How does a small helical protein hold on to a surface that mixes greasy methionines, prolines and aromatic rings with charged side chains and exposed backbone? It has to cover the nonpolar parts without stranding polar groups away from water. That was the problem posed by this site on a cobalamin-independent methionine synthase MetE C-terminal/archaeal domain-containing protein.

The target sequence: MAAPVAHKLNPPFRGDHNGSFLRPKELLEARKQAYEGKLSPEDLKKLEDKHIAELVKKQQDVGIRATTDGEFRRQYFHLDFLKKLDGVTVTGAIRSIEGKGGMMPPQLSVTDKLGLSKPIVVDDYKYVQSLIDPSKGYVPKINIPSPTMAHFRGGRAAISIDAYPDLDMFFEDLAKVFRLEIDALYAAGCRYIQLDDTNLAYLCDPEMRKSAADRHGDVNALPRQYAKLINACIDHRPDDLRIAIHLCRGNYRSTFFASGGYEPVAEVLFRELNVDCYFLEWENERSGDFKPLRFLPPGKVVVLGLVSTKESAMEKKEDIIAKIHEAAKYAPLEQLALSPQCGFSSTEEGNNISEETQWAKMKLVLEIAKEVWPDA

The starting binder, of 72 residues: HSKEEVEAVFEDFIDLLFDELEKRGNKMTEREVRKMYQDFVKEAIENGEVDEKDKVRLDSLFLYLIDVLFFS

Structure prediction before any mutation:
């Protein structure tokens, strides 16, 4: 009964992560100085490169095989990427965390025809690749935003009617530019890409659905619309390119407890979205149950986000192992893996956990994975 | 209401939020922030500072604010 269920691993790894790590103080200060015009882009990049190289070595020392730059080059992950598309305009500025009024958050509109005049993250991939020996089992992982991030927040109103009188044409062009970026990453050697998406998780929340109806109309159709959009970005991919999606729902978990977590979108998510693996957050008992996993088809992997990235308290290994086996009641254990709930850097100022705790949690994830899966 | 008037109302929410963050030692969950936002918008509509059509733009601005506060 050889693997007709050829779910693809390595990547994802049995102990994996979502990509971001706490930023060093020197880098935080340098980015502030660059924002104030006191540090050149070239000097900022030198500091980024230095700290990324140190981070890559630390990931290797801990035993992490999914190698990232920790998102050390980014302030606003999805907007920093999306603003580099032709036709996308980002306006507004972030207020200081000091709470002074008078500034709007950065926001996105589509003001002209979408295009990709040059690749956006290929150089970032190349730098990470240059720091590893691939023969030792390390795989660079590159995070980009899900294309849904260009649509959900602003809706039709944020998309120029002159450029896109027909929203279907917008979705077609959006998929095209994402395909171009993914192809450029693959051509450069990238084999592991994670799409970061909050919108499918938001659509599990009744209040977010109600609010989205004000912007989007038929919200019940939106999860399937978004699955089709993402599929148009990735369905052409070679068999050796692993596409992951991460549904970011950190503090939003309390919103879903009464509704049963992922259940409202689970069938579309698992059966109609053509990603290879899912990074999903289940870090506390109120995250809903694991019943949505019953929709997981053969050949796909769910990476269970069971270890908190926001609380300093260390989870007990036995409790996490029990949760993995609880999930295994709904999907084969062989189709499961483990990660922290999310990345470790929820803001530029960082989470209220120490770097020491961050690495201890990664070691815990890796230790548990080795105990649960023989092939870890 | 004009874009500028709606944005001025949203800036009032930002001020309220950052005052509350300071009281709580800069520790609030997205759910707590969202609850504050929902209450603020409800009151602003009731007081005539914005109307129901303006809520669409306010909600969009709120999602971008959440990105800044919670999505890294």
């Amino acid at each position: 009964m050889a693997a007709p269920v050829a779910h693809k691993l390595n990547p994802p790894f049995r102990g994996d992560h979502n990509g971001s790590f706490l930023r060093p103080k020197e880098l935080l200060e340098a980015r502030k100085q660059a924002y104030e015009g006191k540090l050149s882009p070239e000097d900022l990049k030198k500091l980024e490169d230095k700290h990324i190289a140190e981070l890559v070595k630390k990931q290797q020392d801990v035993g992490i095989r999914a190698t990232t730059d920790g998102e050390f080059r980014r302030q606003y992950f999805h907007l920093d990427f999306l603003k580099k598309l032709d036709g996308v305009t980002v306006t507004g500025a972030i207020r200081s965390i000091e709470g002074k009024g008078g500034m709007m958050p950065p926001q996105l509109s589509v003001t002209d025809k979408l295009g990709l005049s040059k690749p956006i993250v290929v150089d970032d991939y190349k730098y990470v690749q240059s720091l590893i020996d691939p023969s030792k089992g390390y795989v660079p992982k590159i995070n980009i935003p899900s294309p849904t991030m260009a649509h959900f927040r602003g809706g039709r109103a944020a998309i120029s009617i002159d450029a896109y009188p027909d929203l279907d044409m917008f979705f077609e062009d959006l998929a095209k530019v994402f395909r171009l970026e993914i192809d450029a990453l693959y051509a450069a050697g990238c084999r592991y890409i994670q799409l970061d998406d909050t919108n499918l998780a938001y659509l599990c929340d009744p209040e977010m659905r109600k609010s989205a109806a004000d912007r989007h109309g038929d919200v019940n159709a939106l999860p399937r619309q978004y699955a089709k959009l993402i599929n148009a970005c990735i369905d052409h991919r070679p068999d050796d390119l692993r596409i992951a999606i991460h549904l970011c729902r950190g503090n939003y978990r309390s919103t879903f407890f009464a509704s049963g977590g992922y259940e409202p979108v689970a069938e579309v998510l698992f059966r109609e979205l053509n990603v290879d693996c899912y990074f999903l957050e289940w870090e506390n008992e109120r995250s809903g149950d694991f019943k949505p996993l019953r929709f997981l088809p053969p050949g796909k992997v769910v990476v269970l986000g069971l270890v908190s990235t926001k609380e300093s308290a260390m989870e007990k290994k036995e409790d996490i192992i029990a949760k993995i086996h609880e999930a295994a009641k709904y999907a084969p254990l062989e189709q499961l893996a483990l990660s922290p709930q999310c990345g470790f850097s929820s803001t530029e100022e960082g989470n209220n956990i120490s770097e020491e705790t961050q690495w201890a949690k990664m070691k815990l994830v890796l230790e548990i994975a080795k105990e649960v899966w023989p092939d870890a | 209401h004009s874009k500028e008037e709606v944005e001025a109302v949203f800036e009032d929410f930002i001020d309220l939020l950052f005052d509350e963050l300071e009281k709580r030692g800069n520790k609030m969950t997205e759910r707590e922030v969202r609850k504050m936002y929902q209450d603020f918008v409800k009151e602003a509509i009731e007081n005539g500072e914005v109307d129901e059509k303006d809520k669409v733009r306010l909600d969009s601005l709120f999602l971008y604010l959440i990105d800044v506060l919670f999505f890294s």

Every structure and binding outcome here was computed rather than measured. Each variant was built on the working design, the best so far, and compared with it.

## Positions 15, 31 and 64

We began with tyrosine in place of Asp15, lysine in place of Arg31 and aspartate in place of Tyr64. Asp15 and Arg31 had hydrogen-bonded to the target's Gly101 and Ser254, respectively. Tyr64 had packed against target residues Pro105 through Leu108 and Arg153.

The predicted effect on binding was unfavorable, and no reliable pose emerged. Trading a well-packed ring for a small charged group was the likeliest cause, though it was not isolated.

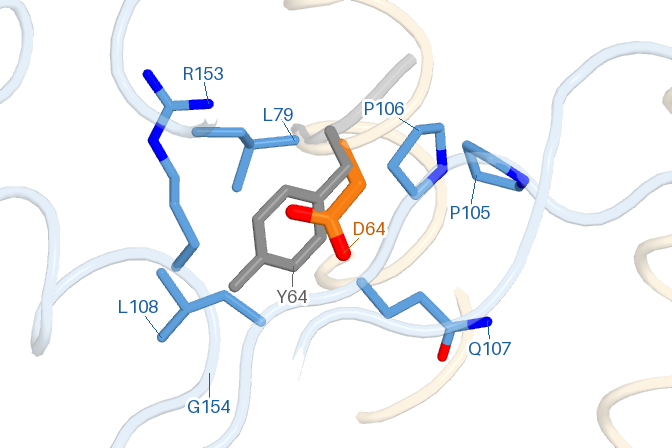
Aspartate (orange) in place of Tyr64 (gray), with target residues including Pro105, Leu108 and Arg153 in blue. These views use one predicted model apiece and draw its polar contacts as dashes; only those that persist from model to model count as bonds in the text.

## Position 21

Next came methionine in place of Leu21, a first-helix residue with no lasting target contact.

All told, this variant was predicted to bind more strongly, and it became the working design. Methionine made no lasting contact either, so the interface did not explain the gain.

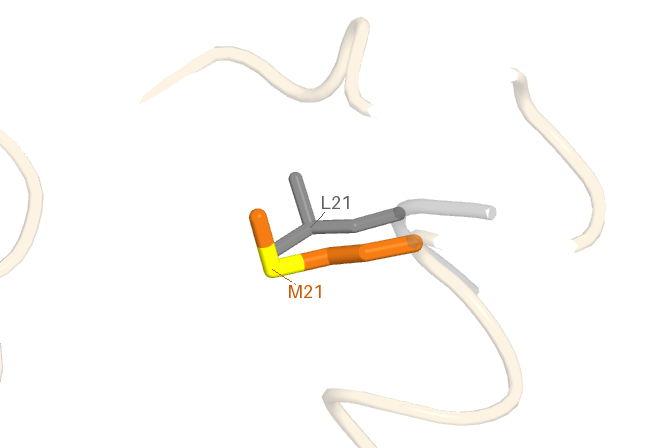
Methionine in place of Leu21, with no target residue near enough to draw.

## Positions 31, 34 and 55

Here we had lysine in place of both Arg31 and Arg34, and glutamate in place of Lys55. Arg34 had formed salt bridges with the target's Asp205 and Glu207; the others had only grazed the target.

Modelled affinity held steady, and the working design stayed. Lys34 kept the salt bridges, suggesting that either positive side chain could serve.

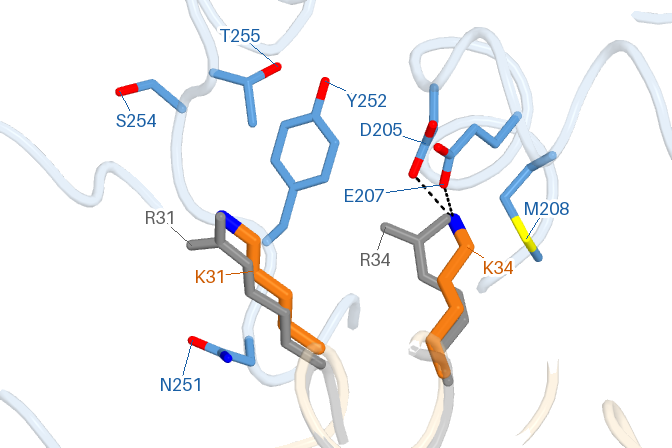
Lysines in place of Arg31 and Arg34, near target Asp205, Glu207 and Thr255.

## Positions 15 and 30

This variant put tyrosine in place of Asp15 and methionine in place of Glu30. Asp15 had brushed target Gly101 and Gly102, while Glu30 had rested on target Asn251 and Tyr252, hydrogen-bonding to the former's backbone.

The computed verdict was beneficial, and both mutations were carried forward. Tyr15 made no persistent contact, and Met30 lay lightly against target Tyr202, Gly250 and Tyr252. Shedding a charge beside those rings may have helped, but neither mutation was tested alone.

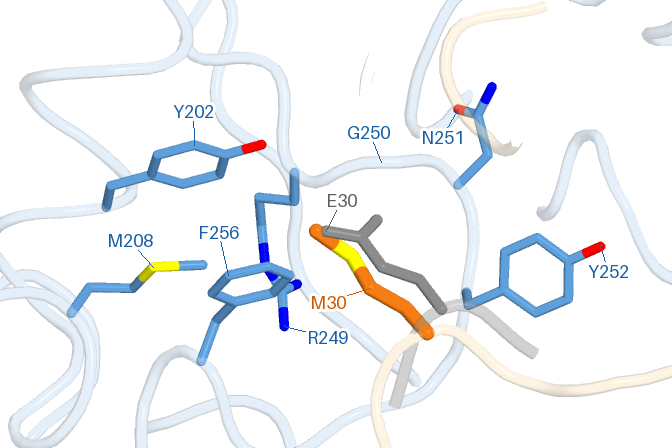
Methionine in place of Glu30, near target Tyr202, Gly250 and Tyr252.

## Positions 34, 57 and 70

Then came tryptophan in place of Arg34, and tyrosine in place of both Arg57 and Phe70. Respectively, these had formed a salt bridge with target Asp205, hydrogen-bonded to target Gln107 and packed against target Tyr252.

The predicted effect was favorable, and all three joined the working design. Trp34 hydrogen-bonded to target Glu207 and covered target Met208, while the binder's Arg31 gained a salt bridge to Glu207. Tyr57 kept the Gln107 bond, and Tyr70 had no regular partner. Tryptophan plausibly suited this mixed polar and greasy patch, though the credit belonged to the set.

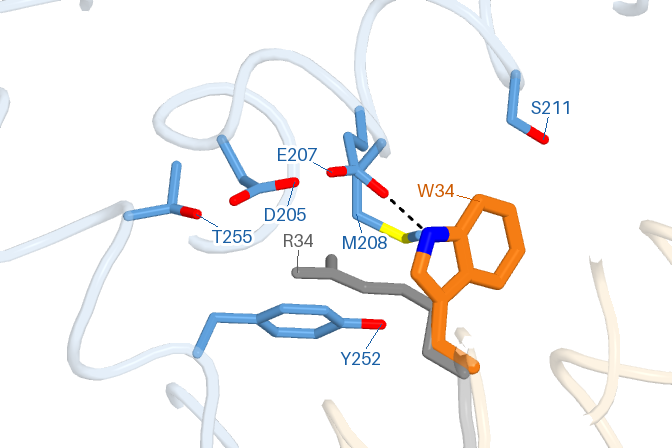
Tryptophan in place of Arg34, beside target Asp205, Glu207 and Met208.

## Position 11

The next mutation was alanine in place of Glu11, which had leaned on target Met104.

All told, predicted binding was no different, and alanine was not kept. It only skimmed target Met103, so glutamate's packing apparently contributed little.

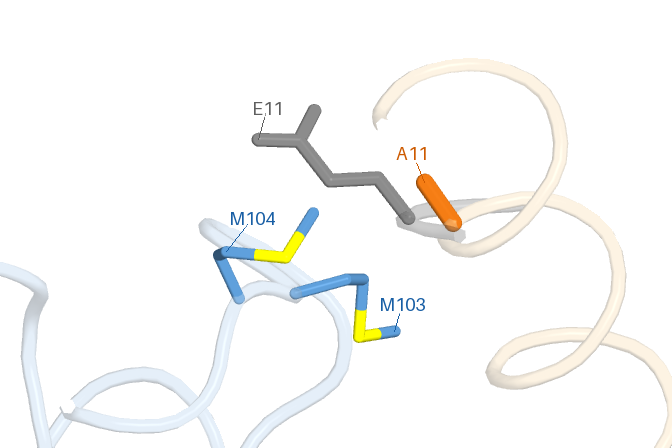
Alanine in place of Glu11, near target Met103 and Met104.

## Positions 7 and 70

Now we had lysine in place of Glu7, which had packed on target Met104, and asparagine in place of Tyr70, which had lacked a stable contact.

Predicted affinity went down, and the pair was dropped. Lys7 still touched Met104, and Asn70 hydrogen-bonded to the backbone of target Asn251 and Tyr252. However, the binder's Met30 lost packing on that loop and Arg31 lost its Glu207 bridge, possibly outweighing the new bonds.

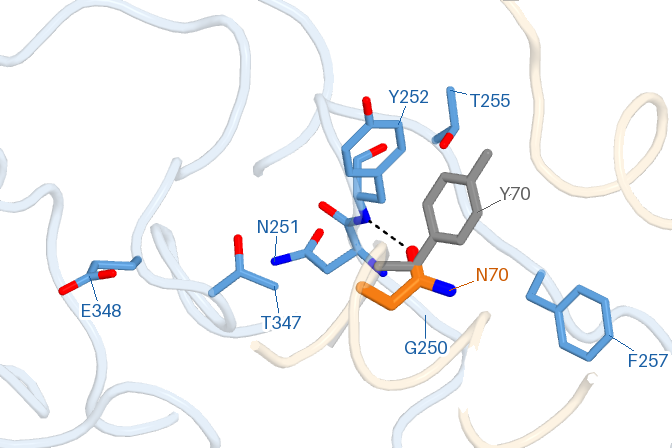
Asparagine in place of Tyr70, beside target Gly250, Asn251 and Tyr252.

## Positions 11, 61 and 65

This variant had valine in place of Glu11, phenylalanine in place of Leu61 and isoleucine in place of Leu65. The first two had touched target Met104, and Leu65 target Pro105.

The computed verdict was inconsequential, so none was adopted. Those contacts survived, and Phe61 also reached target Gln107. The patch seemed to accept several nonpolar shapes.

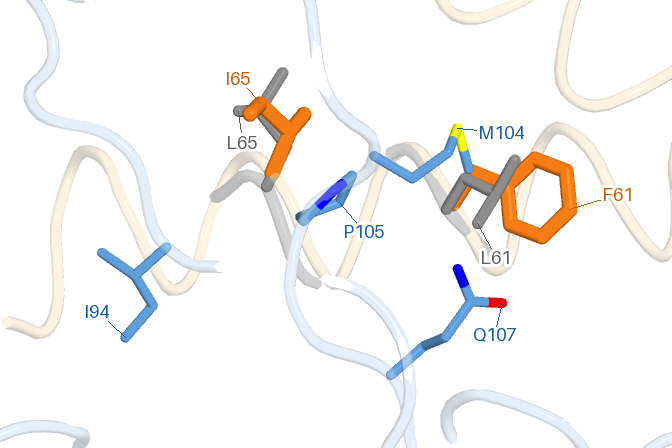
Phenylalanine in place of Leu61 and isoleucine in place of Leu65, near target Met104, Pro105 and Gln107.

## Positions 61, 62 and 70

Next were lysine in place of Leu61, tyrosine in place of Phe62 and isoleucine in place of Tyr70. Leu61 had covered target Met104, Phe62 had grazed target Tyr252, and Tyr70 had held no lasting contact.

The predicted effect was strongly unfavorable, and the variant was set aside. The pose shifted: Lys61 left Met104 and hydrogen-bonded to target Gln107, Tyr62 lost touch, and Ile70 met target Gly250. A charge on the greasy patch was one plausible culprit, as was losing the ring at 70.

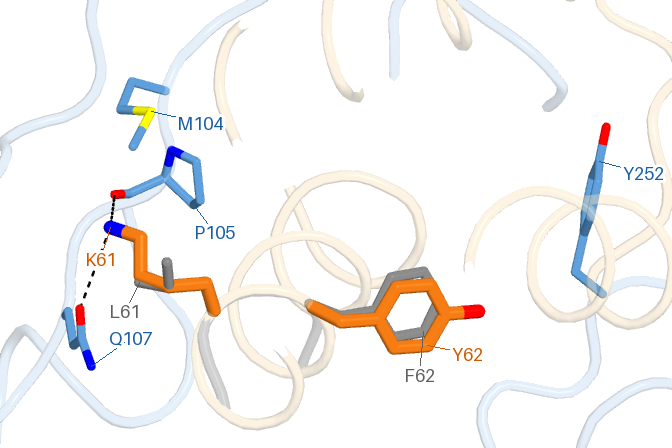
Lysine in place of Leu61 and tyrosine in place of Phe62, with target Met104, Gln107 and Tyr252.

## Positions 64 and 67

Here histidine stood in place of Tyr64 and glutamate in place of Asp67. Tyr64 had nestled among target Leu79, Pro105 through Leu108 and Arg153, bonding to Leu108's backbone. Asp67 had touched target His78 and formed a salt bridge with Arg153.

All told, the variant was predicted to bind more weakly and was not kept. His64 preserved the backbone bond but lost packing on both leucines. Glu67 hydrogen-bonded to His78 but gave up the salt bridge. Side-chain size probably mattered at one or both positions.

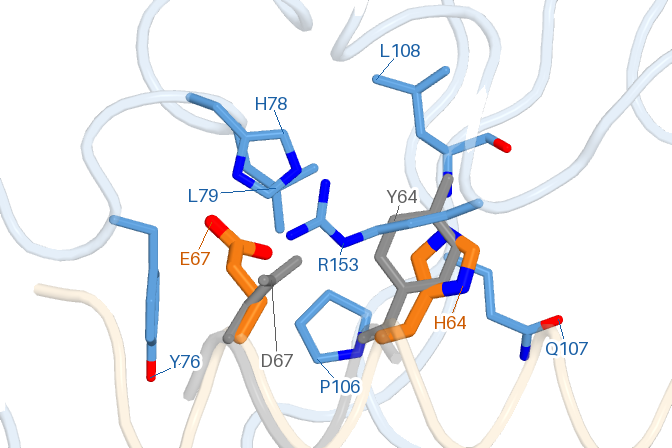
Histidine in place of Tyr64 and glutamate in place of Asp67, near target His78, Leu79, Leu108 and Arg153.

## Positions 28 and 65

We then had histidine in place of Met28, a loop residue without a stable contact, and tryptophan in place of Leu65, which had sat on target Pro105.

Modelled affinity fell, so both were discarded. His28 brushed target Glu348 and Trp65 stayed on Pro105, but the binder's Phe18 lost target Ile97 and Arg31 lost its Glu207 bridge. The bulky ring may have crowded its neighbors.

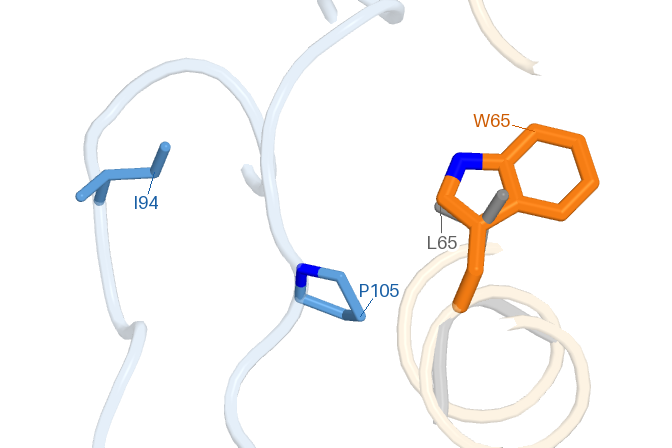
Tryptophan in place of Leu65, beside target Ile94 and Pro105.

## Position 56

This mutation put proline in place of Val56, which had packed against target Asp214 and Arg215.

The computed verdict was neutral, and valine stayed. Proline touched only Asp214. It was probably tolerated because it sat near the start of the third helix, where its missing backbone hydrogen costs little.

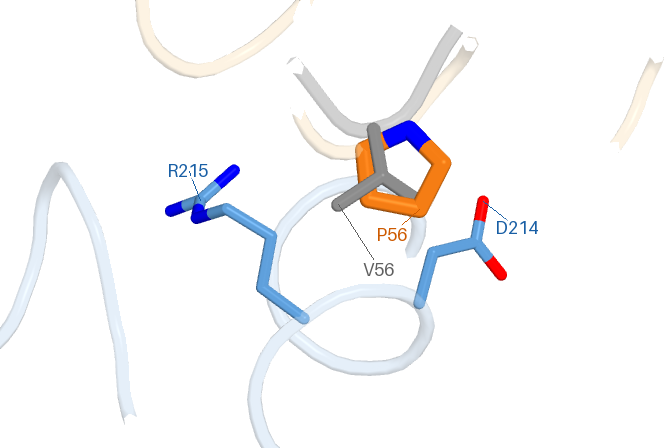
Proline in place of Val56, near target Asp214 and Arg215.

## Positions 15 and 30 revisited

Next came phenylalanine in place of Tyr15, which had no persistent contact, and glutamine in place of Met30, which had lain along target Gly250 through Tyr252.

The predicted effect was negligible, and neither was retained. Phe15 packed on target Gly101 and Gly102. Gln30 kept Asn251 and Tyr252 and bonded to the backbone of target Arg249, suggesting that a long uncharged side chain sufficed.

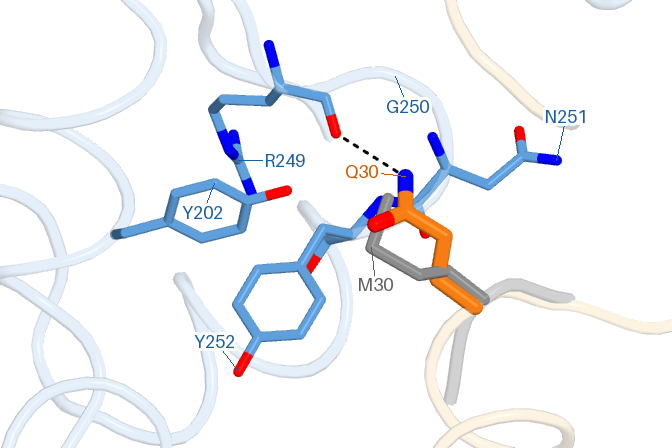
Glutamine in place of Met30, beside target Arg249, Asn251 and Tyr252.

## Positions 26, 27 and 28

This variant put methionine in place of Asn26, phenylalanine in place of Lys27 and arginine in place of Met28. In this loop, only Asn26 had skimmed the target, at Glu349 and Gly350.

All told, predicted binding was about the same, and the original loop stayed. Met26 packed on Glu349, Phe27 found no partner, and Arg28 approached the like-charged target Arg253. The loop appeared peripheral.

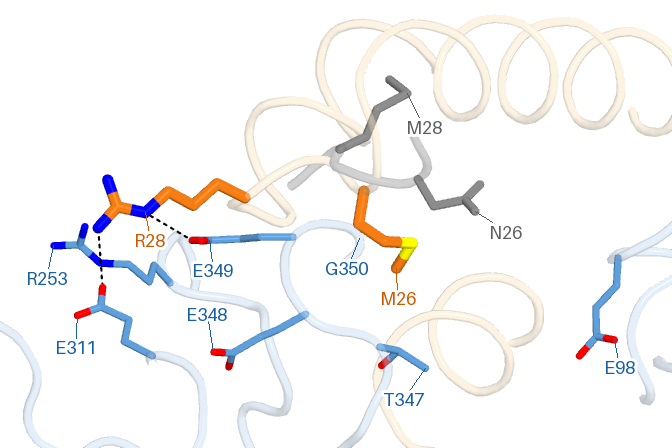
Methionine in place of Asn26 and arginine in place of Met28, near target Arg253 and Glu349.

## Positions 11 and 65

Here we had alanine in place of Glu11 and arginine in place of Leu65, which had touched target Met104 and Pro105, respectively.

Predicted affinity dropped sharply, and the pair was rejected. Ala11 lost contact. Arg65 hydrogen-bonded to the backbone of target Ala93 and Pro105, but the binder's Tyr64 lost target Pro106 and Val68 lost target Ile94. Since Ala11 alone had been neutral, arginine was implicated, probably by forcing a charge into nonpolar packing.

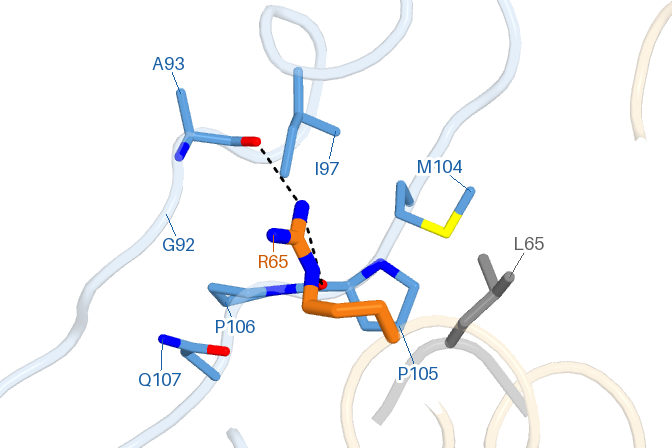
Arginine in place of Leu65, among target Ala93, Ile97, Met104 and Pro105.

## The design and its target

The best design carried Tyr15, Met21, Met30, Trp34, Tyr57 and Tyr70. Its modelled interface was confident, and its predicted binding far better than the starting binder's.

Its sequence: HSKEEVEAVFEDFIYLLFDEMEKRGNKMTMREVWKMYQDFVKEAIENGEVDEKDKVYLDSLFLYLIDVLYFS

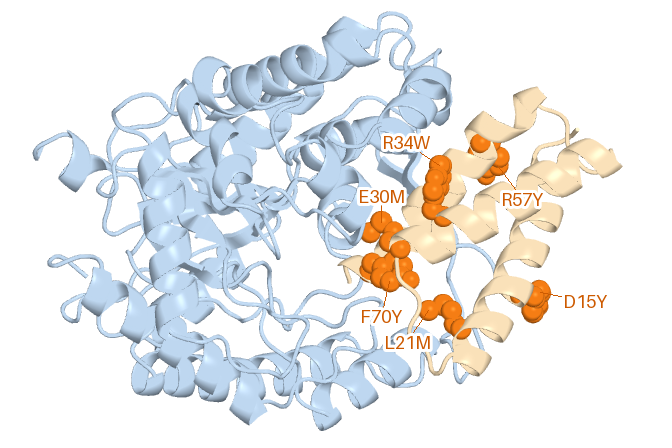
The final complex, with the target pale blue, the binder pale orange and the mutated side chains as orange spheres.

So what did this target want? The predictions favored an interface carried by the binder's third helix: tyrosine at 64 against target Pro105 through Leu108, aspartate at 67 paired with target Arg153, and nonpolar residues at 61 and 65 over target Met104 and Pro105. Leu63, Val68 and Phe71 supplied further packing but were never varied.

On the second helix, they favored a long uncharged residue at 30 and tryptophan at 34, with Arg31 near the target's Asp205 and Glu207. They also favored methionine at 21 and a ring at 70, for reasons the contacts left unclear. Much of this evidence came from combined mutations. With that caution, the predictions argued against shrinking Tyr64, lengthening Asp67, adding great bulk at 65 or placing a positive charge at 61 or 65, even when it offered new hydrogen bonds.